Our target is an alpha/beta fold hydrolase from Nesterenkonia: MSHFVLIPGLWLQASSWDQVVPHLESAGHSADALTLPSAAGTTLQEWTDSVVKALDTAQQPVVLVGHSAGCGLAYAAADARPERVRRLVLIGGFPLPDGMPLLDEDLPAEALIELPEFSVFSEEDLAGLDDAALEQFRAESVPVPAAVFESTLSLRNPARLQIPTTAVCTEYSAAQLKKWTDEGLPPTTELPKLAELNYIDLPTGHWPQFSRPKDLAELLVRAAGD

Our starting binder is this nanobody, numbered sequentially along its chain: QVKLEESGGGSVQTGGSLRLTCAASGRTLNILAMGWFRQAPGKEREFVSGIKWFTDGTGYADSVKGRFTISRDNAKNTVDLQMNSLKPEDTAIYYCAAKPYDGFLLIRSFVQYWGQGTQVTVSS

Backbone model:
Amino acid sequence: MSHFVLIPGLWLQASSWDQVVPHLESAGHSADALTLPSAAGTTLQEWTDSVVKALDTAQQPVVLVGHSAGCGLAYAAADARPERVRRLVLIGGFPLPDGMPLLDEDLPAEALIELPEFSVFSEEDLAGLDDAALEQFRAESVPVPAAVFESTLSLRNPARLQIPTTAVCTEYSAAQLKKWTDEGLPPTTELPKLAELNYIDLPTGHWPQFSRPKDLAELLVRAAGD
Amino acid sequence: QVKLEESGGGSVQTGGSLRLTCAASGRTLNILAMGWFRQAPGKEREFVSGIKWFTDGTGYADSVKGRFTISRDNAKNTVDLQMNSLKPEDTAIYYCAAKPYDGFLLIRSFVQYWGQGTQVTVSS
Repeated sequence: MSHFVLIPGLWLQASSWDQVVPHLESAGHSADALTLPSAAGTTLQEWTDSVVKALDTAQQPVVLVGHSAGCGLAYAAADARPERVRRLVLIGGFPLPDGMPLLDEDLPAEALIELPEFSVFSEEDLAGLDDAALEQFRAESVPVPAAVFESTLSLRNPARLQIPTTAVCTEYSAAQLKKWTDEGLPPTTELPKLAELNYIDLPTGHWPQFSRPKDLAELLVRAAGD
Repeated sequence: QVKLEESGGGSVQTGGSLRLTCAASGRTLNILAMGWFRQAPGKEREFVSGIKWFTDGTGYADSVKGRFTISRDNAKNTVDLQMNSLKPEDTAIYYCAAKPYDGFLLIRSFVQYWGQGTQVTVSS
């Protein structure tokens, strides 16, 4: 019996996990799918505090799951509460290093970043998303407050490096991620520091919550058992 | 710390072709996607095409699909846009764009580096 805390990626909210959570519950687990604050001016600290609140509220240390940019946020929250995180699962994103923003951007702090036209994403990103999935994504999307990206991660607790971590590779493979890590690409530089890192391929686009929700849930259940 | 230089713009008649090239220099290890935006007079800058730096991932605005092809040469740090079957509505200043970090293509708000632009004019 594990408790999952699920952090959405950009433009997504708790409902992006609606096809995943029932499979976790059928396997005897519980889940808290988060919706991050989306008001203009929302800060990285407010996003981090939202996750930390979920960690502190849970009855036991959790399996903390991040998707995409939510991976960096998961890692920041795990740094703040390493004893409250039994396992990290990072889906299609990175455990970003100290001093890095979740994303680079050049917008005013008051800006809200809306979900763009899907044509700006590559075919490999969109793999597995039919028209119904894209319609749902758009209908349930939330804007991203640009102020989140004005500050950088402040990682202070090396105990974060002892948390067992699973990297779930989707539109890019585990082999590609390892290659980027060996080449020293800046968002990957925390990966070699982790004491226990497992890589799992789940070949699909960038949003397995929509394209392969059952397979994603089975992967999360297995990660919780490790 | 990344510099982008465009070339290949000019004037052609409707139905013609042009090839744009963008060369990146400086700290190019940080670039994960490059591509092109365009801006017609009185309009906002819009996405045209993008390519991921370390995969074969490409994307195209609906208005150019099937007519434009983006490609990259990592050894030369260049990205090309082959523009075929040009129409008067393709007339714009074309800007090379690059962003560092993340696995997405070029979302305008996430672009960190811009070229100075090259004019493309398609006459009737």

At the site, the binder's CDR3 rests against hydrophobic target residues, including Leu10, Trp11, Ile113 and Phe121, while CDR2 meets the target's acidic Glu124 and Asp125 and its Trp180. Every structure and every verdict on binding here is a prediction, untested by experiment. Each mutant is compared with the parent sequence, the best design so far.

We begin with F110Y, which is predicted to weaken binding greatly. In CDR3, Phe110 lies against the target's Leu10, Trp11, Leu103, Glu105 and Ile113. With tyrosine, no reliable pose emerges, perhaps because this mostly greasy patch cannot accommodate a hydroxyl.

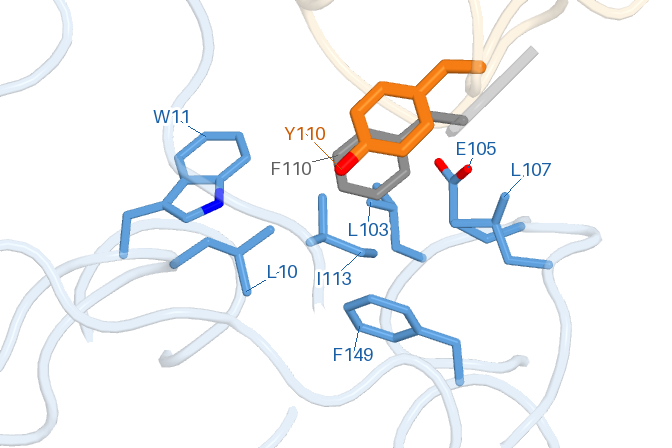
F110Y, with the old side chain gray, the new one orange, and target residues including Leu10, Trp11 and Ile113 blue. Here and below, any dashes link polar atoms that lie close in one sampled model; the text goes by what most predictions agree on, which may be fewer bonds.

The mutant L105P/S109A is predicted to bind better. In CDR3, Leu105 touches the target's Val120, Phe121 and Ser122, whereas proline keeps only Phe121. Ala109 retains serine's contact with target Leu107 and adds Ile113. Proline may stiffen the loop, and alanine may suit its nonpolar neighbors, but we cannot separate their effects. This becomes the parent sequence.

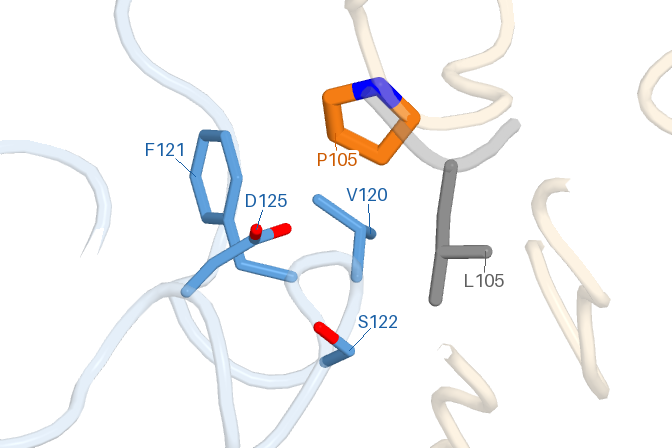
L105P beside the target's Val120, Phe121 and Ser122.

F54Y, in CDR2, is predicted to diminish binding. Either ring rests on target Trp180, and the binder's Thr55 even gains packing against target Glu124, so the contacts do not explain the loss.

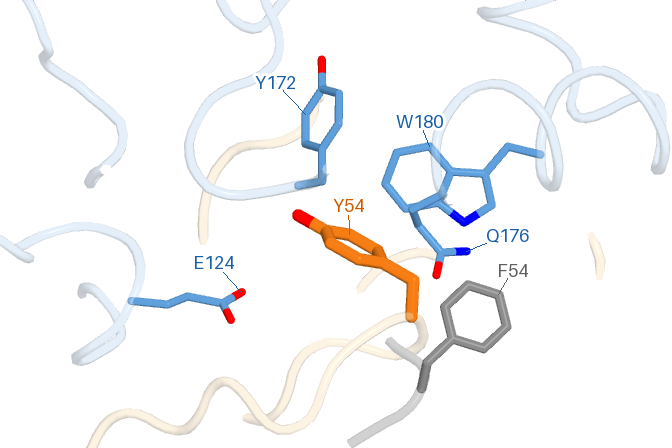
F54Y near the target's Glu124, Tyr172 and Trp180.

With K52Y, also in CDR2, the nanobody is predicted to bind worse. Lys52 forms salt bridges with the target's Glu124 and Asp125. Tyrosine instead hydrogen-bonds to the backbone of target Val120 and touches Ser122, apparently a poor trade for charge pairing.

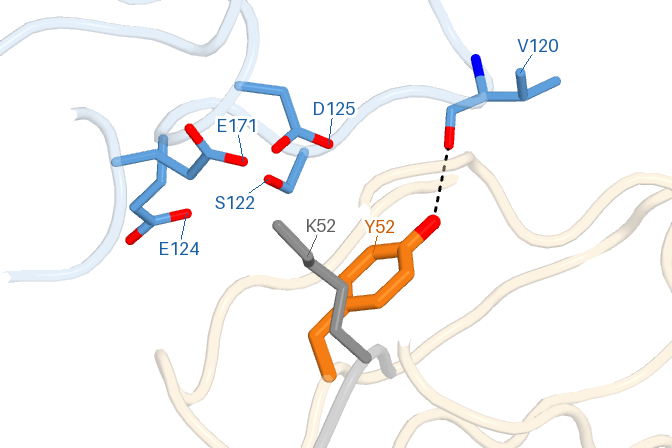
K52Y among the target's Val120, Ser122, Glu124 and Asp125.

Now take F104K, which is predicted to boost binding greatly. In CDR3, Phe104 contacts the target's Leu10, Ser68, Ala69 and Leu103; lysine lies against Leu10 and Phe149. The pose shifts, and the binder's Pro100 reaches target Met100, its Pro105 reaches Trp11, and its Arg108 forms a salt bridge with target Asp104. Lysine shows no salt bridge of its own, so the benefit may come from letting the loop settle differently. We carry F104K forward in the parent sequence.

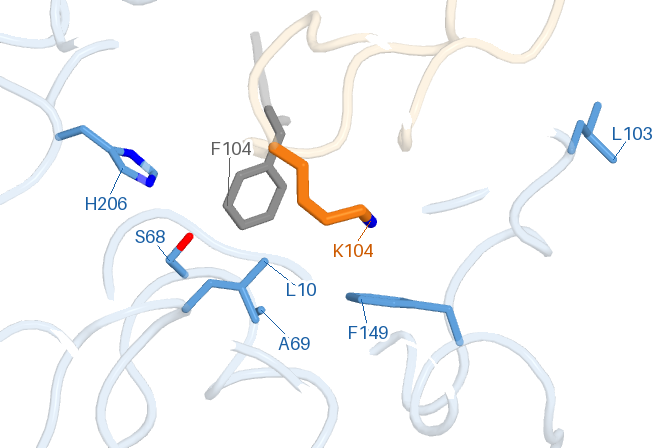
F104K with the target's Leu10, Ser68, Leu103 and Phe149.

T58Y/Q112M is predicted to bind much worse. Thr58 in CDR2 only grazes the target around Ser122, while Gln112 in CDR3 touches target Met100 and Leu103 and hydrogen-bonds to the Pro101 backbone. The mutant cannot be placed with confidence. Methionine's inability to donate that bond could be responsible, as could tyrosine's bulk.

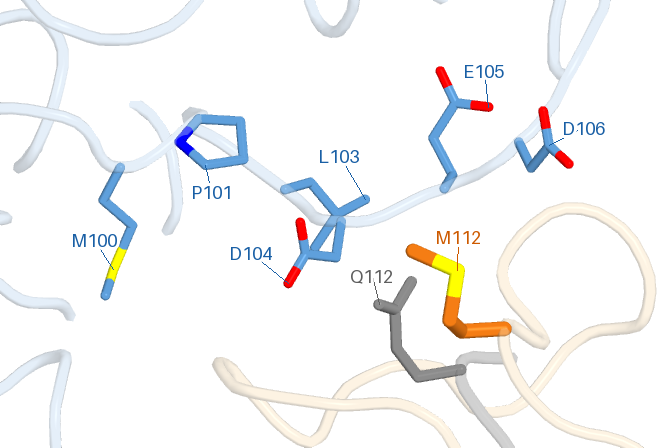
Q112M beside the target's Met100, Pro101 and Leu103.

F110Q is predicted to diminish binding sharply. Phe110 now nestles among the target's Leu10, Trp11, Leu102, Ile113 and Phe149, and glutamine leaves no convincing complex. Taken with the tyrosine result, this suggests the patch disfavors polar groups.

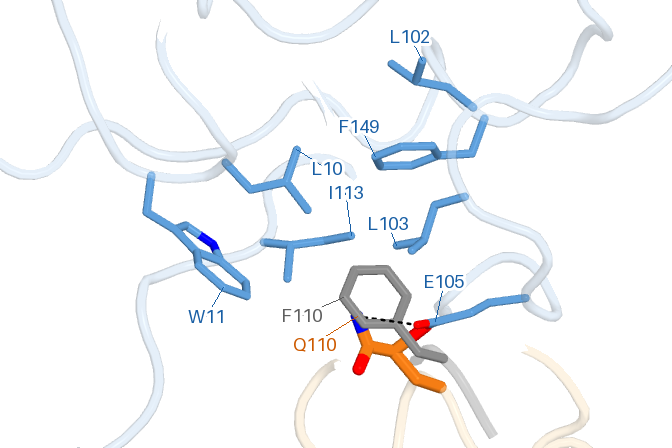
F110Q among the target's Leu10, Trp11, Ile113 and Phe149.

Next, P105R is predicted to weaken binding severely. Pro105 fits against the target's Trp11, Val120 and Phe121, and with arginine the pose becomes uncertain. A long, charged side chain probably suits this nonpolar surface poorly.

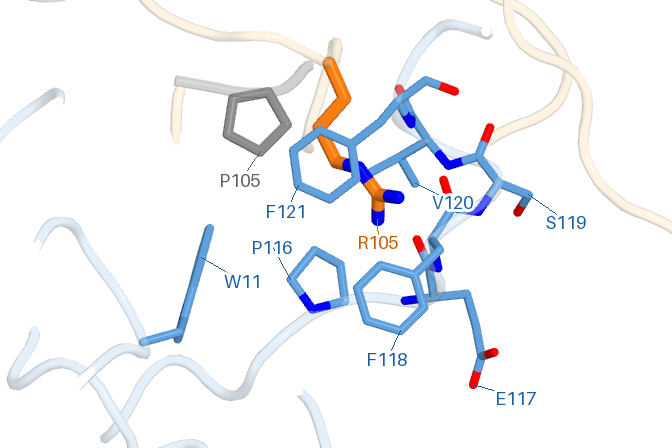
P105R overlaid on the parent's pose, near the target's Trp11, Val120 and Phe121.

The pair F54Y/Q112N is predicted to bind worse. Tyr54 stays on target Trp180, but Asn112 exchanges glutamine's contacts with target Met100, Pro101 and Leu103 for a hydrogen bond to the Asp104 backbone. The binder's Arg108 also loses its salt bridges to target Asp104 and Asp106. Either substitution may contribute.

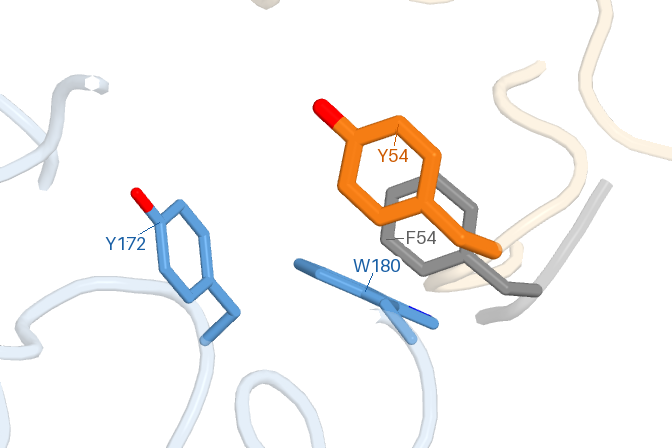
F54Y beside the target's Tyr172 and Trp180.

Within CDR3, Y101S/A109R is predicted to diminish binding greatly. Tyr101 lies against the target's Phe94, Tyr172 and Trp180 and hydrogen-bonds to Glu171, while the binder's Ala109 only brushes target residues such as Leu107 and Ile113. No dependable pose remains. Losing the ring, crowding a charge into nonpolar surroundings, or both could explain that.

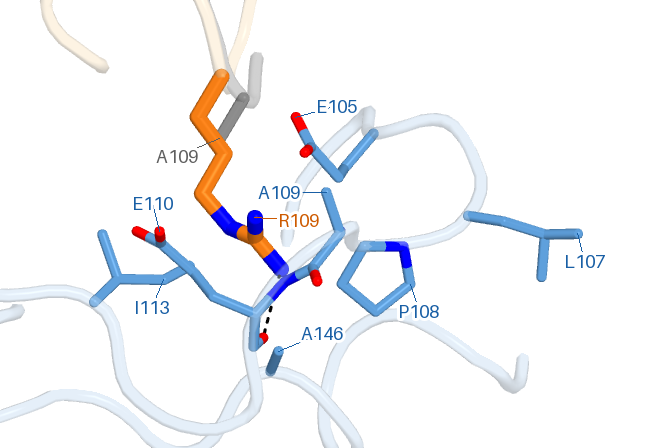
A109R near the target's Glu105, Leu107 and Ile113.

With K52R/P100V, the nanobody is predicted to bind far worse. Arg52 keeps the salt bridge to target Asp125 but swaps Glu124 for Glu171, and Val100 in CDR3 loses proline's contact with target Met100. The pose shifts, and the binder's Arg108 loses its salt bridges. We cannot assign the damage to either substitution alone.

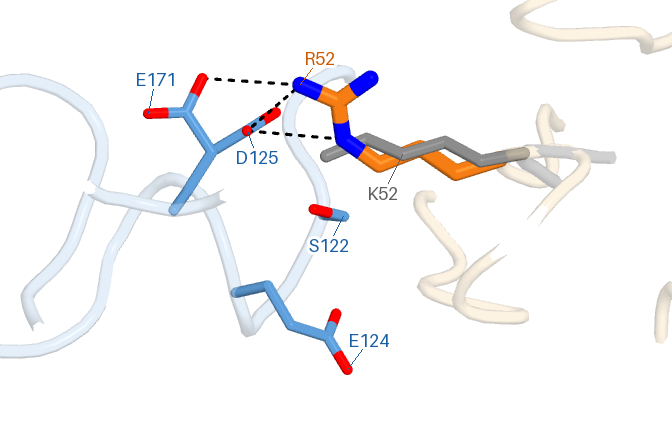
K52R with the target's Glu124, Asp125 and Glu171.

N30H/V111Y is predicted to weaken binding drastically. Asn30 in CDR1 hydrogen-bonds to target Glu183, and Val111 in CDR3 scarcely reaches target Leu103. The mutant finds no trustworthy placement, possibly because histidine disrupts that bond or tyrosine needs too much room.

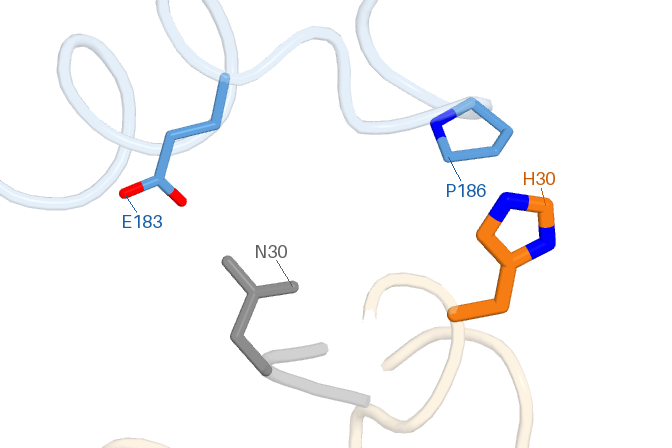
N30H overlaid on the parent's pose, beside the target's Glu183 and Pro186.

On its own, Q112N is predicted to bind much worse. Asparagine keeps the amide but is a carbon shorter, and glutamine's contacts with target Met100, Pro101 and Leu103 vanish without lasting replacement. Reach therefore seems to matter. Why the loss is milder alongside F54Y is unclear, though Asn112 finds a backbone partner there.

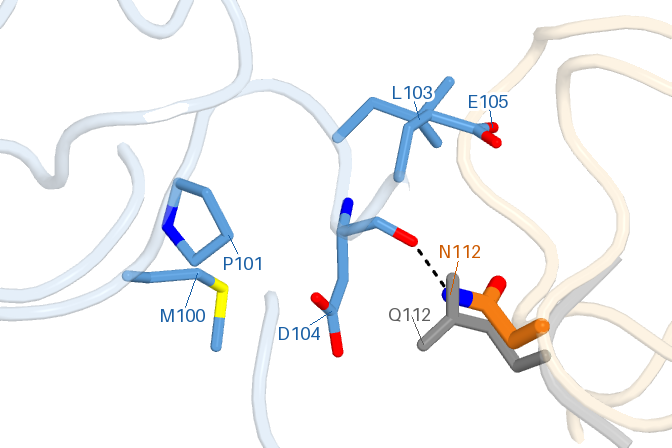
Q112N near the target's Met100, Pro101 and Leu103.

P100G is predicted to diminish binding steeply. Glycine gives up proline's packing against target Met100, the binder's Gln112 also leaves Met100, and its Arg108 loses the bridge to target Asp106. Proline may provide both a nonpolar surface and a restraint on CDR3's shape.

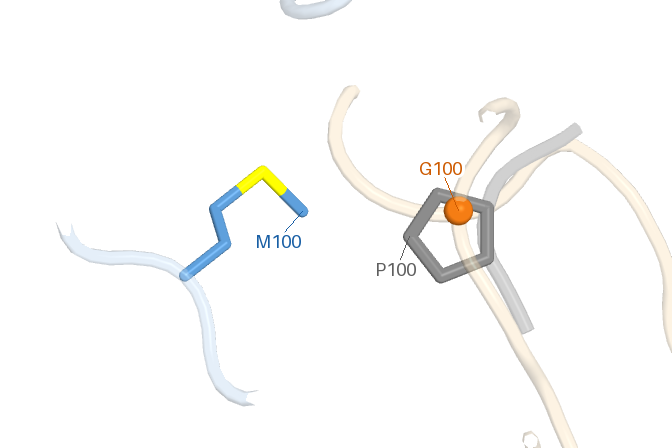
P100G beside the target's Met100.

Made in the current parent sequence, K52Y is predicted to weaken binding greatly. Again, salt bridges to target Glu124 and Asp125 give way to contacts with Ser122 and the Val120 backbone. This time the binder also loses Pro100's contact with target Met100, Lys104's with Phe149 and Arg108's bridge to Asp104, which may explain the larger penalty.

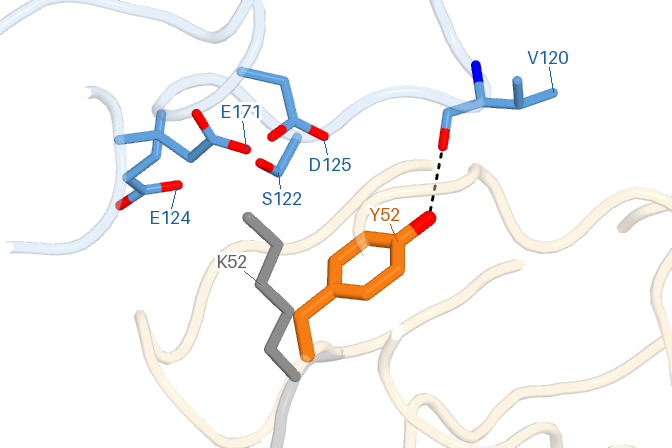
K52Y with the target's Val120, Ser122, Glu124 and Asp125.

The mutant Y101S/Q112N is predicted to bind far worse. Ser101 keeps none of tyrosine's contacts with target Phe94, Glu171, Tyr172 and Trp180, and Asn112 merely skims target Asp104 instead of holding the Pro101 backbone. Because Q112N is already very costly alone, serine's share is unknown.

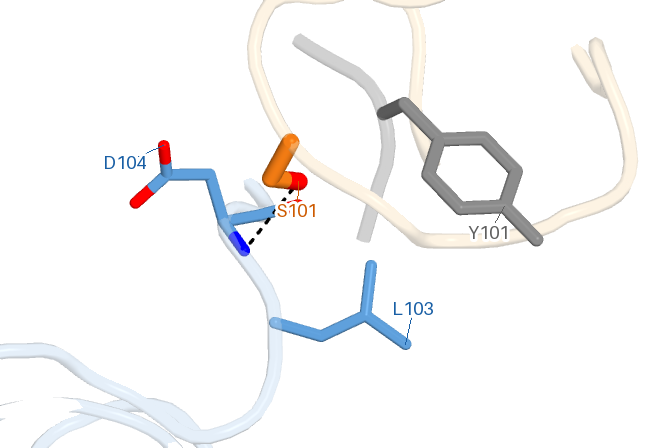
Y101S, with the parent overlaid on the new pose, near the target's Leu103 and Asp104.

The best design overall, predicted to bind far better than the start, carries F104K/L105P/S109A: QVKLEESGGGSVQTGGSLRLTCAASGRTLNILAMGWFRQAPGKEREFVSGIKWFTDGTGYADSVKGRFTISRDNAKNTVDLQMNSLKPEDTAIYYCAAKPYDGKPLIRAFVQYWGQGTQVTVSS

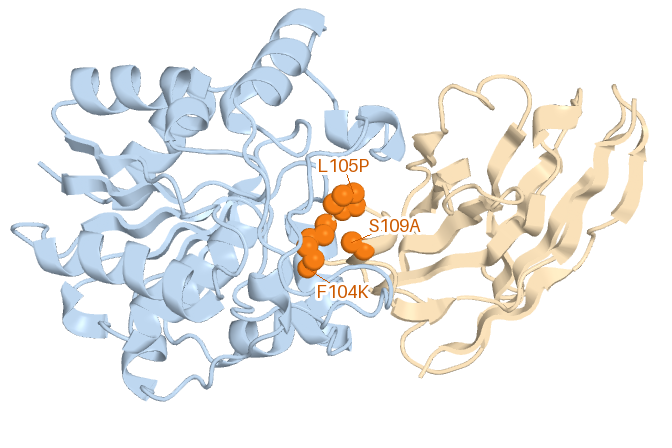
The whole final complex, with the target pale blue, the binder pale orange and the side chains of F104K/L105P/S109A as orange spheres.

So what does this target want? The predictions favor a CDR3 that covers its hydrophobic patches: Phe110 against target Leu10, Trp11 and Ile113, Pro100 against Met100 and, less certainly, Tyr101 against Phe94, Tyr172 and Trp180. They prefer lysine to phenylalanine at binder position 104, and favor compact Pro105 and Ala109 as a pair. In CDR2, they prefer Phe54 to tyrosine against target Trp180.

Around that packing, the predictions favor well-placed polar groups: Lys52 for the target's Glu124 and Asp125, and Gln112, long enough to reach the target's Pro101 backbone. The binder's Arg108 pairs with target Asp104 and Asp106, though no mutant tests it directly. On the binder, they argue against polar groups at 110, arginine at 105, glycine at 100, a shorter amide at 112, and trading the charge at 52 for tyrosine.